The target is a DUF3368 domain-containing protein.

Target sequence: MQIVLNSSPLIFLSKLNYLHQLLESPDDFYIPQSVADEIKAKSDPSSQTVQALINSGNLQVRASKLITIVNSLNHRLGKGESEAIALAIELNTDYVLLDDSTARREARRLGLNIKGTLAVIKKLSKDGKISIESLDELYQQLIQIEFRVKRSLFDQIFSEH

Starting minibinder sequence: RTLKEVVYDLLHNAERTFIHAHVIGRFSQQILETAEKGSSKKAKKRILEILENIKEARKELIKYAKKLGETIEELKEVVKQ

Folding the sequences together gives this model.
Amino acid sequence: MQIVLNSSPLIFLSKLNYLHQLLESPDDFYIPQSVADEIKAKSDPSSQTVQALINSGNLQVRASKLITIVNSLNHRLGKGESEAIALAIELNTDYVLLDDSTARREARRLGLNIKGTLAVIKKLSKDGKISIESLDELYQQLIQIEFRVKRSLFDQIFSEH
Amino acid sequence: RTLKEVVYDLLHNAERTFIHAHVIGRFSQQILETAEKGSSKKAKKRILEILENIKEARKELIKYAKKLGETIEELKEVVKQ
């Protein structure tokens, strides 16, 4: 599969130490040039981990050529989100990873298949790539890394299927 | 209008023509996936909901394809000067 990631899933999966397990997949992982630029400007450990994965080629950096689409989306969304949506269209990817509700709504309106950080964590656990010993502990980790989600939405996501 | 402004409009209209054709394709694929799961009343209802998205994208496609045609003619006039 081909997958585009925005900054939010990328950074939070890195902070949870799940990013390497995601990238072990035979899938192709793309990030927008604007997301790569955001990561390069930071010096925290999670950003350094992402930069190393860019340098190794595990994350493929692409700039979207849909310039006017990116500019139009950027009136409502962040630049990284705008370029991620444009790239997902341009490359005809199977998924785009987005957490922001407005960005997800725009992507859905365009017929894109969307996953958030929590959906990725659930998938990794279901596939045996990671082990979640306690959902309560995972929720506390999410709070600690400032991933903002209501407990009710968290419970809904992890109780489905 | 300047040459650069007309060229930007050409790009704007061309990108939106492409985008809405892509959206139709994406939703058409979702219909296929829904139908492959069965022909229940729920599946048929879902297909009808997706068709509304295709109808809206088709309207936008036609709109921007027409604007693209107008922009092509405008650009021809600008480059003749």

All structures and outcomes here come from computational predictions of the binding interface, not from measurements.

## Candidate 1

Is a colleague right that aspartate in place of the binder's Val23 weakens binding? Yes, predicted binding falls sharply. Val23, on the first helix, rests against the target's Leu110, and with aspartate the binder cannot be placed reliably. A charge beside that nonpolar side chain is probably costly. The starting sequence remains the working design.

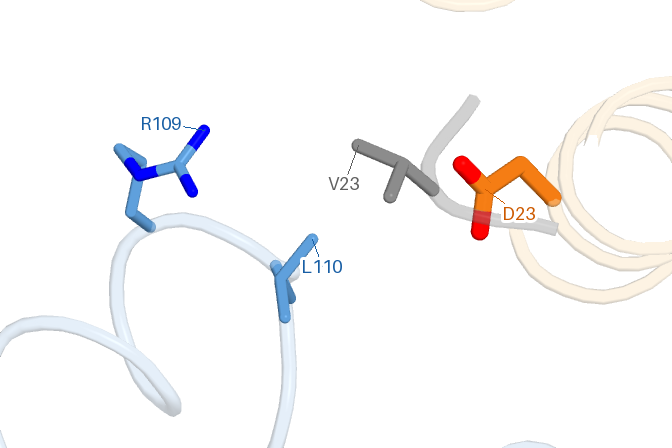
Aspartate in place of Val23 near target Arg109 and Leu110, with the old side chain gray, the new one orange and target residues blue. Only one of the repeated predictions is pictured each time, with dashes for its possible hydrogen bonds; a bond that most other predictions lack is treated as absent in the text.

## Candidate 2

If we put methionine in place of Val23, do we lose affinity? No, we are predicted to gain it. Methionine keeps the contact with target Leu110, and its longer, flexible, nonpolar chain may fit that surface more closely. This becomes the working design.

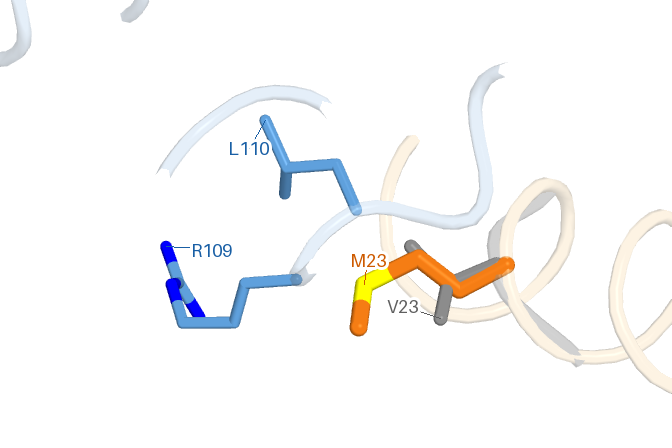
Methionine in place of Val23, with target Arg109 and Leu110.

## Candidate 3

What would you anticipate from phenylalanine in place of Arg16, together with alanine in place of Leu51? An improvement in predicted binding. Position 16 gives up a hydrogen bond to target Thr68 but still meets Ile69, which may prefer a nonpolar ring. Position 51, on the second helix, has no lasting target contact either way.

Elsewhere, binder Tyr8 gains a hydrogen bond to target Asn71, and binder His12 and Glu15 gain contacts with Thr68 and Ile69 respectively, while binder Arg26 loses its bond to target Asn92. Neither edit can be credited alone, and both enter the working design.

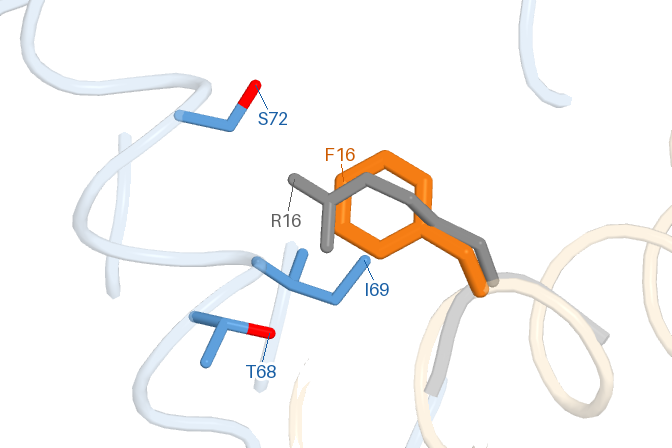
Phenylalanine in place of Arg16, with target Thr68, Ile69 and Ser72.

## Candidate 4

Is it true that tryptophan in place of Ile19 makes a poorer binder? Yes, a far poorer one in the prediction. Ile19 sits among the target's Ile69, Ile89 and Leu110. Tryptophan also reaches Leu66, Ile85 and Ala86, but neighboring contacts shift: among other changes, binder Phe18 leaves Ile89 and binder Arg26 leaves target Gly111. The ring may be too bulky to let the helix settle, and the edit is dropped.

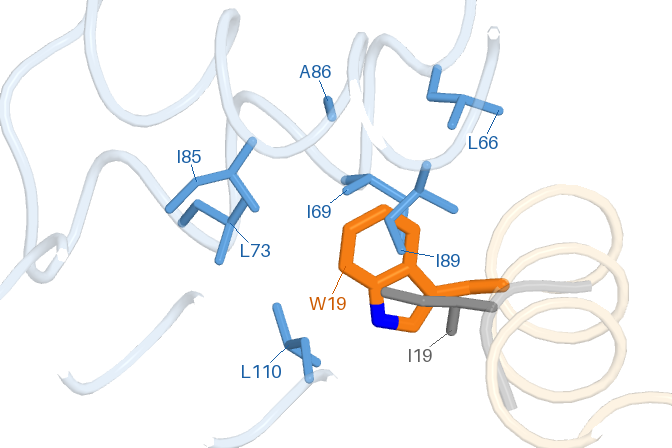
Tryptophan in place of Ile19, with target residues including Ile69, Ile85, Ile89 and Leu110.

## Candidate 5

Does isoleucine in place of Phe27 cost affinity? Yes, computed affinity drops steeply. Phe27 lies against target Gly111, whereas the edited binder finds no dependable placement. Glycine leaves the backbone accessible, and a flat ring plausibly covers it better than a shorter, branched chain. Phe27 stays.

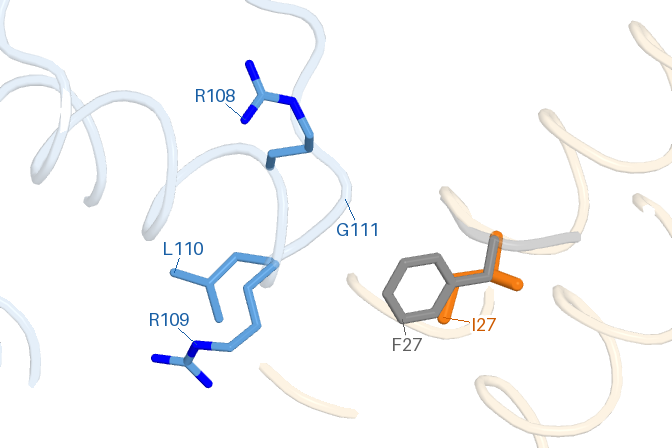
Isoleucine in place of Phe27, with target Arg108 through Gly111.

## Candidate 6

What would you expect from tyrosine in place of Phe16? A decline in modelled binding. Tyrosine keeps the contact with target Ile69 and adds a hydrogen bond to Ser72, so the contacts alone do not explain the loss. Perhaps that bond fails to repay the cost of taking the hydroxyl out of water. Phe16 stays.

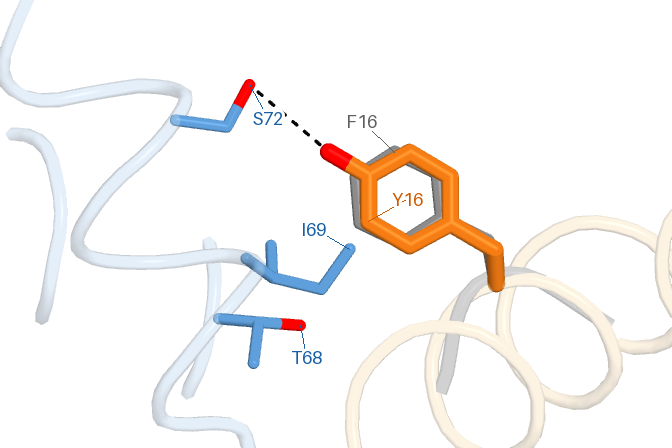
Tyrosine in place of Phe16, with target Thr68, Ile69 and Ser72.

## Candidate 7

A colleague thinks phenylalanine in place of His22 weakens binding; do you agree? No, predicted binding is comparable. His22 touches target Ile89 and hydrogen-bonds to Asn92. Phenylalanine touches both and adds Leu112, but cannot form that bond, and binder Gln30 loses its bond to the target's Gly111 backbone. Gains and losses may cancel, and the working design keeps histidine.

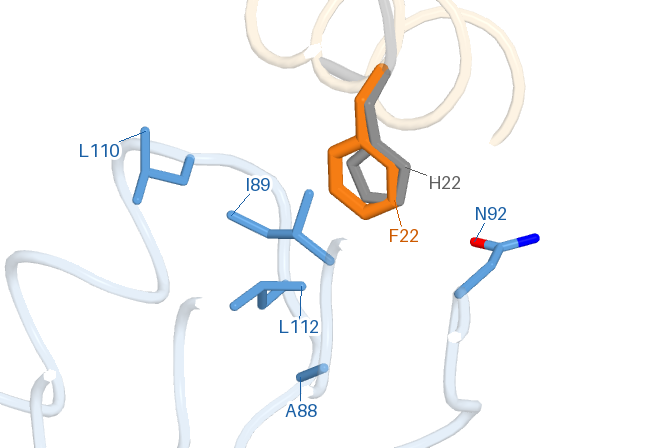
Phenylalanine in place of His22, with target residues including Ile89, Asn92 and Leu112.

## Candidate 8

With methionine in place of Arg1 and phenylalanine in place of Glu15, do we lose affinity? Yes, the predicted loss is large, and the binder's position becomes uncertain. Arg1 lies in a loop without stable target contact. Glu15, however, hydrogen-bonds to the target backbone at Ile67, Thr68 and Ile69, and to Thr68's side chain. Phenylalanine cannot do this, making it the likelier cause, though the pairing prevents proof. Neither edit is kept.

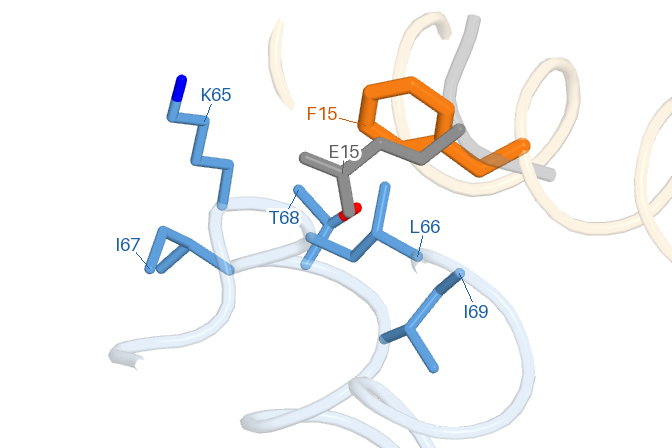
Phenylalanine in place of Glu15, with target Lys65 through Ile69.

## Candidate 9

How would binding respond to threonine in place of His12 and asparagine in place of Glu15? With a steep predicted decline. Thr12 still touches target Thr68. Asn15 bonds to that residue's side chain but loses the backbone bonds, and binder His22 loses its bond to target Asn92. Ile67 begins a target helix, where exposed backbone NH groups would welcome a carboxylate. Shorter, neutral asparagine probably serves them poorly, although its effect is not isolated. Both edits are dropped.

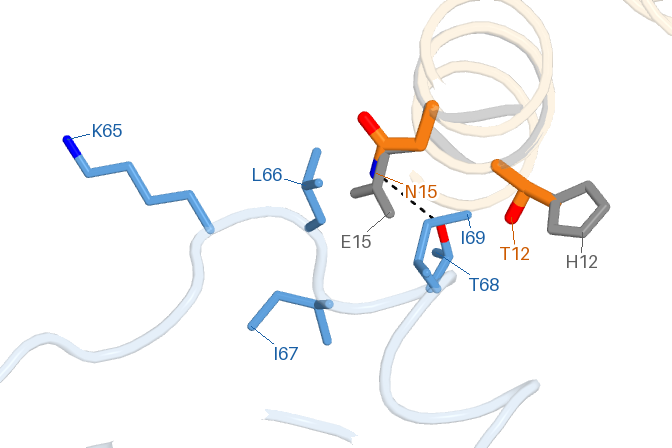
Asparagine in place of Glu15 and threonine in place of His12, with target Lys65 through Ile69.

## Candidate 10

Is it fair to suspect that glutamine in place of Phe16 weakens binding? Yes, computed binding is weaker. Glutamine still meets target Ile69, but binder Ile19 loses touch with target Leu110. As with tyrosine, a more polar side chain seems less suitable here, and Phe16 remains.

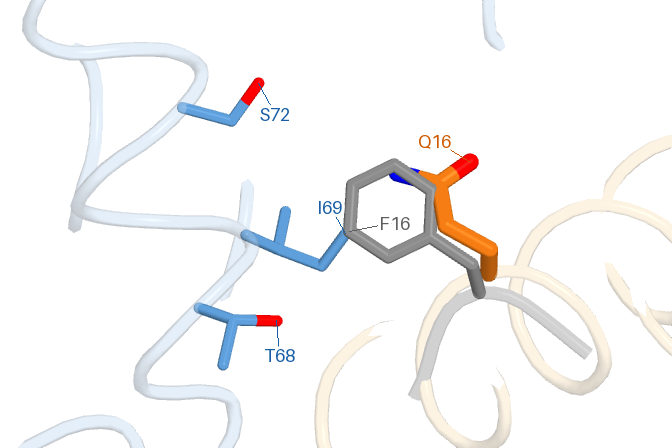
Glutamine in place of Phe16, with target Thr68, Ile69 and Ser72.

## Candidate 11

If we put valine in place of Glu15 and tyrosine in place of His22, does affinity fall? Yes, it is predicted to fall greatly, and no reliable bound arrangement emerges. Valine cannot reproduce glutamate's bonds to the target backbone. Since position 22 tolerates phenylalanine, valine is the stronger suspect, but tyrosine may contribute. Neither is carried forward.

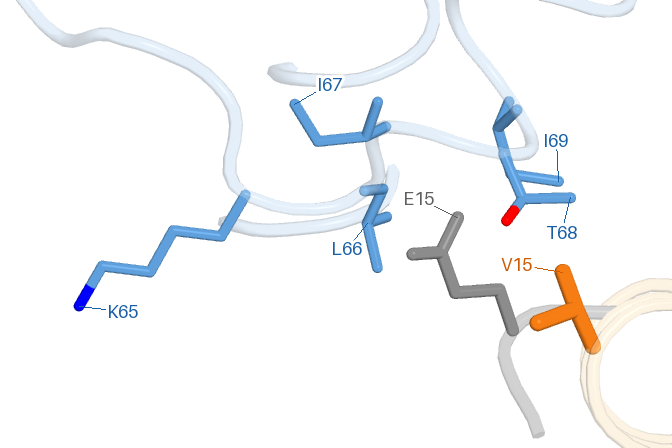
Valine in place of Glu15, with target Lys65 through Ile69.

## Candidate 12

What do you foresee for alanine in place of His22? A decline in predicted binding. Alanine only grazes target Ile89 and loses the bond to Asn92. Binder Arg26 gains contact with target Leu112, but binder Ile19 parts from target Leu110. Given the phenylalanine result, lost bulk may matter more than the lost bond. His22 stays.

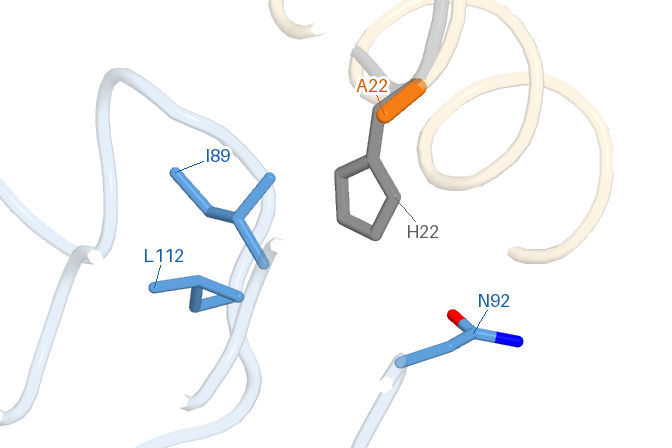
Alanine in place of His22, with target Ile89, Asn92 and Leu112.

## Candidate 13

Would a colleague be right to expect poorer binding with leucine in place of Ile19? No, modelled binding is stronger. Leucine meets the same target residues, Ile69, Ile89 and Leu110, while binder Phe16 now also touches target Ser72. Moving the branch point may improve the fit without tryptophan's bulk. This becomes the working design.

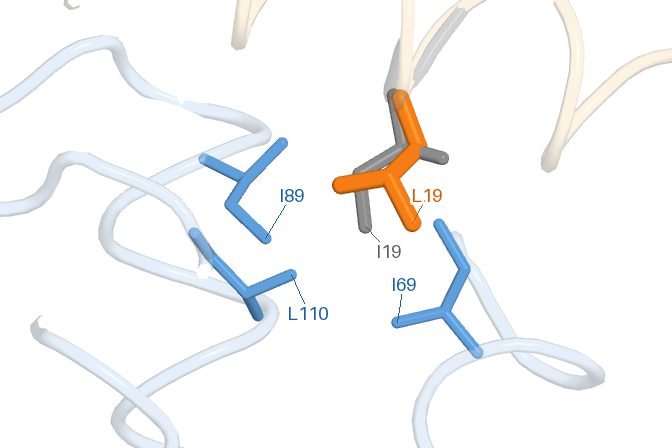
Leucine in place of Ile19, with target Ile69, Ile89 and Leu110.

## Candidate 14

Do we give up affinity with methionine in place of Glu15? Yes, a great deal by prediction. Methionine touches target Leu66 and Thr68 but makes none of glutamate's hydrogen bonds, and binder Tyr8 and His12 lose their target contacts. This lone edit suggests that similar length cannot substitute for the carboxylate. Glu15 stays.

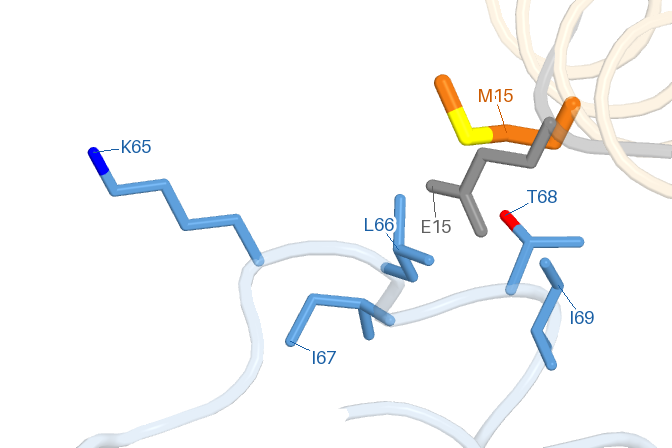
Methionine in place of Glu15, with target Lys65 through Ile69.

## Candidate 15

What outcome would you anticipate for tryptophan in place of Glu15? A large decline in computed binding. The ring lies against target Leu66 and Ile69, but the hydrogen bonds again vanish. Nonpolar contact apparently cannot compensate, and the edit is set aside.

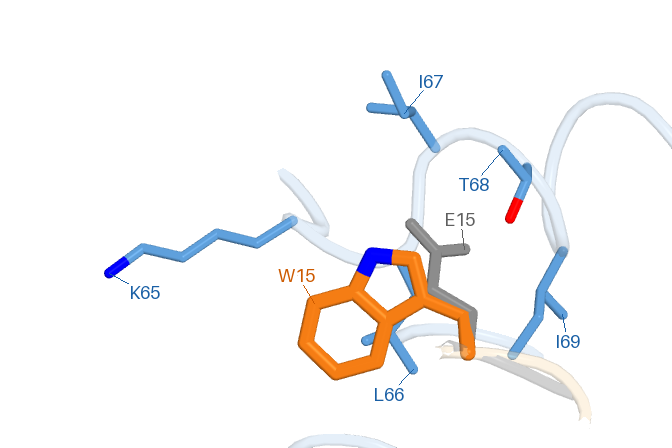
Tryptophan in place of Glu15, with target Lys65 through Ile69.

## Candidate 16

Is it true that arginine in place of Leu11, with valine in place of Phe18, weakens binding? Yes, predicted binding is poorer. Leu11 only brushes target Thr68, whereas arginine contacts Ile67 and Thr68 and bonds to the Lys65 backbone. Valine, however, loses Phe18's contact with target Ile89, and binder His22 loses its bond to target Asn92. The losses may outweigh the gains, though the edits' effects cannot be separated. Neither is kept.

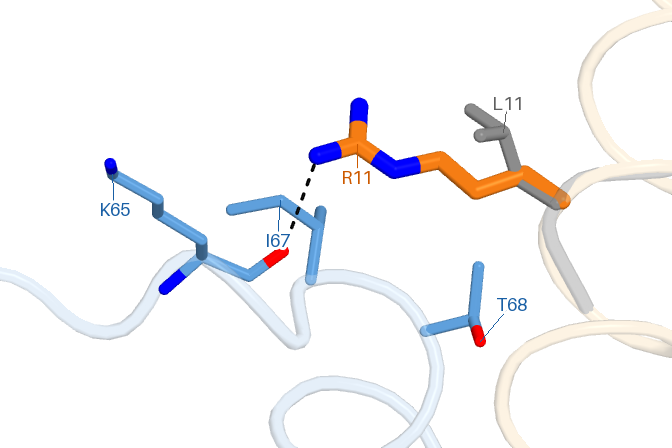
Arginine in place of Leu11, with target Lys65, Ile67 and Thr68.

## What the predictions favor

The best design is candidate 13, which differs from the start at Phe16, Leu19, Met23 and Ala51 and is predicted to bind far better, with a confidently modelled interface.

Final sequence: RTLKEVVYDLLHNAEFTFLHAHMIGRFSQQILETAEKGSSKKAKKRILEIAENIKEARKELIKYAKKLGETIEELKEVVKQ

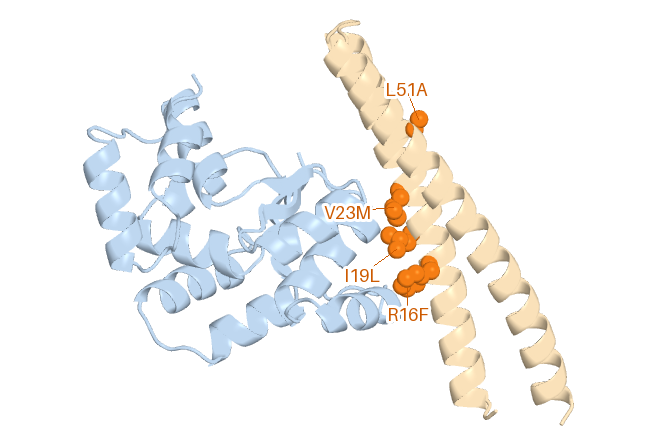
The final complex, with the target pale blue, the binder pale orange and side chains that differ from the start as orange spheres.

The binder's first helix carries the interface. The predictions favor glutamate at 15 to bond with the backbone of target Ile67 through Ile69. They also favor well-fitted nonpolar side chains: phenylalanine at 16 against target Ile69, leucine at 19 among Ile69, Ile89 and Leu110, and methionine at 23 against Leu110. Histidine or phenylalanine suits 22 beside target Ile89, and phenylalanine suits 27 over Gly111. Binder Phe18 is probably worth keeping, while Tyr8, His12, Arg26 and Gln30 supply flanking contacts whose individual value is untested.

The predictions disfavor replacing Glu15, adding polarity at 16, and using tryptophan at 19, alanine at 22, aspartate at 23 or isoleucine at 27. Extra contacts alone do not ensure better predicted binding.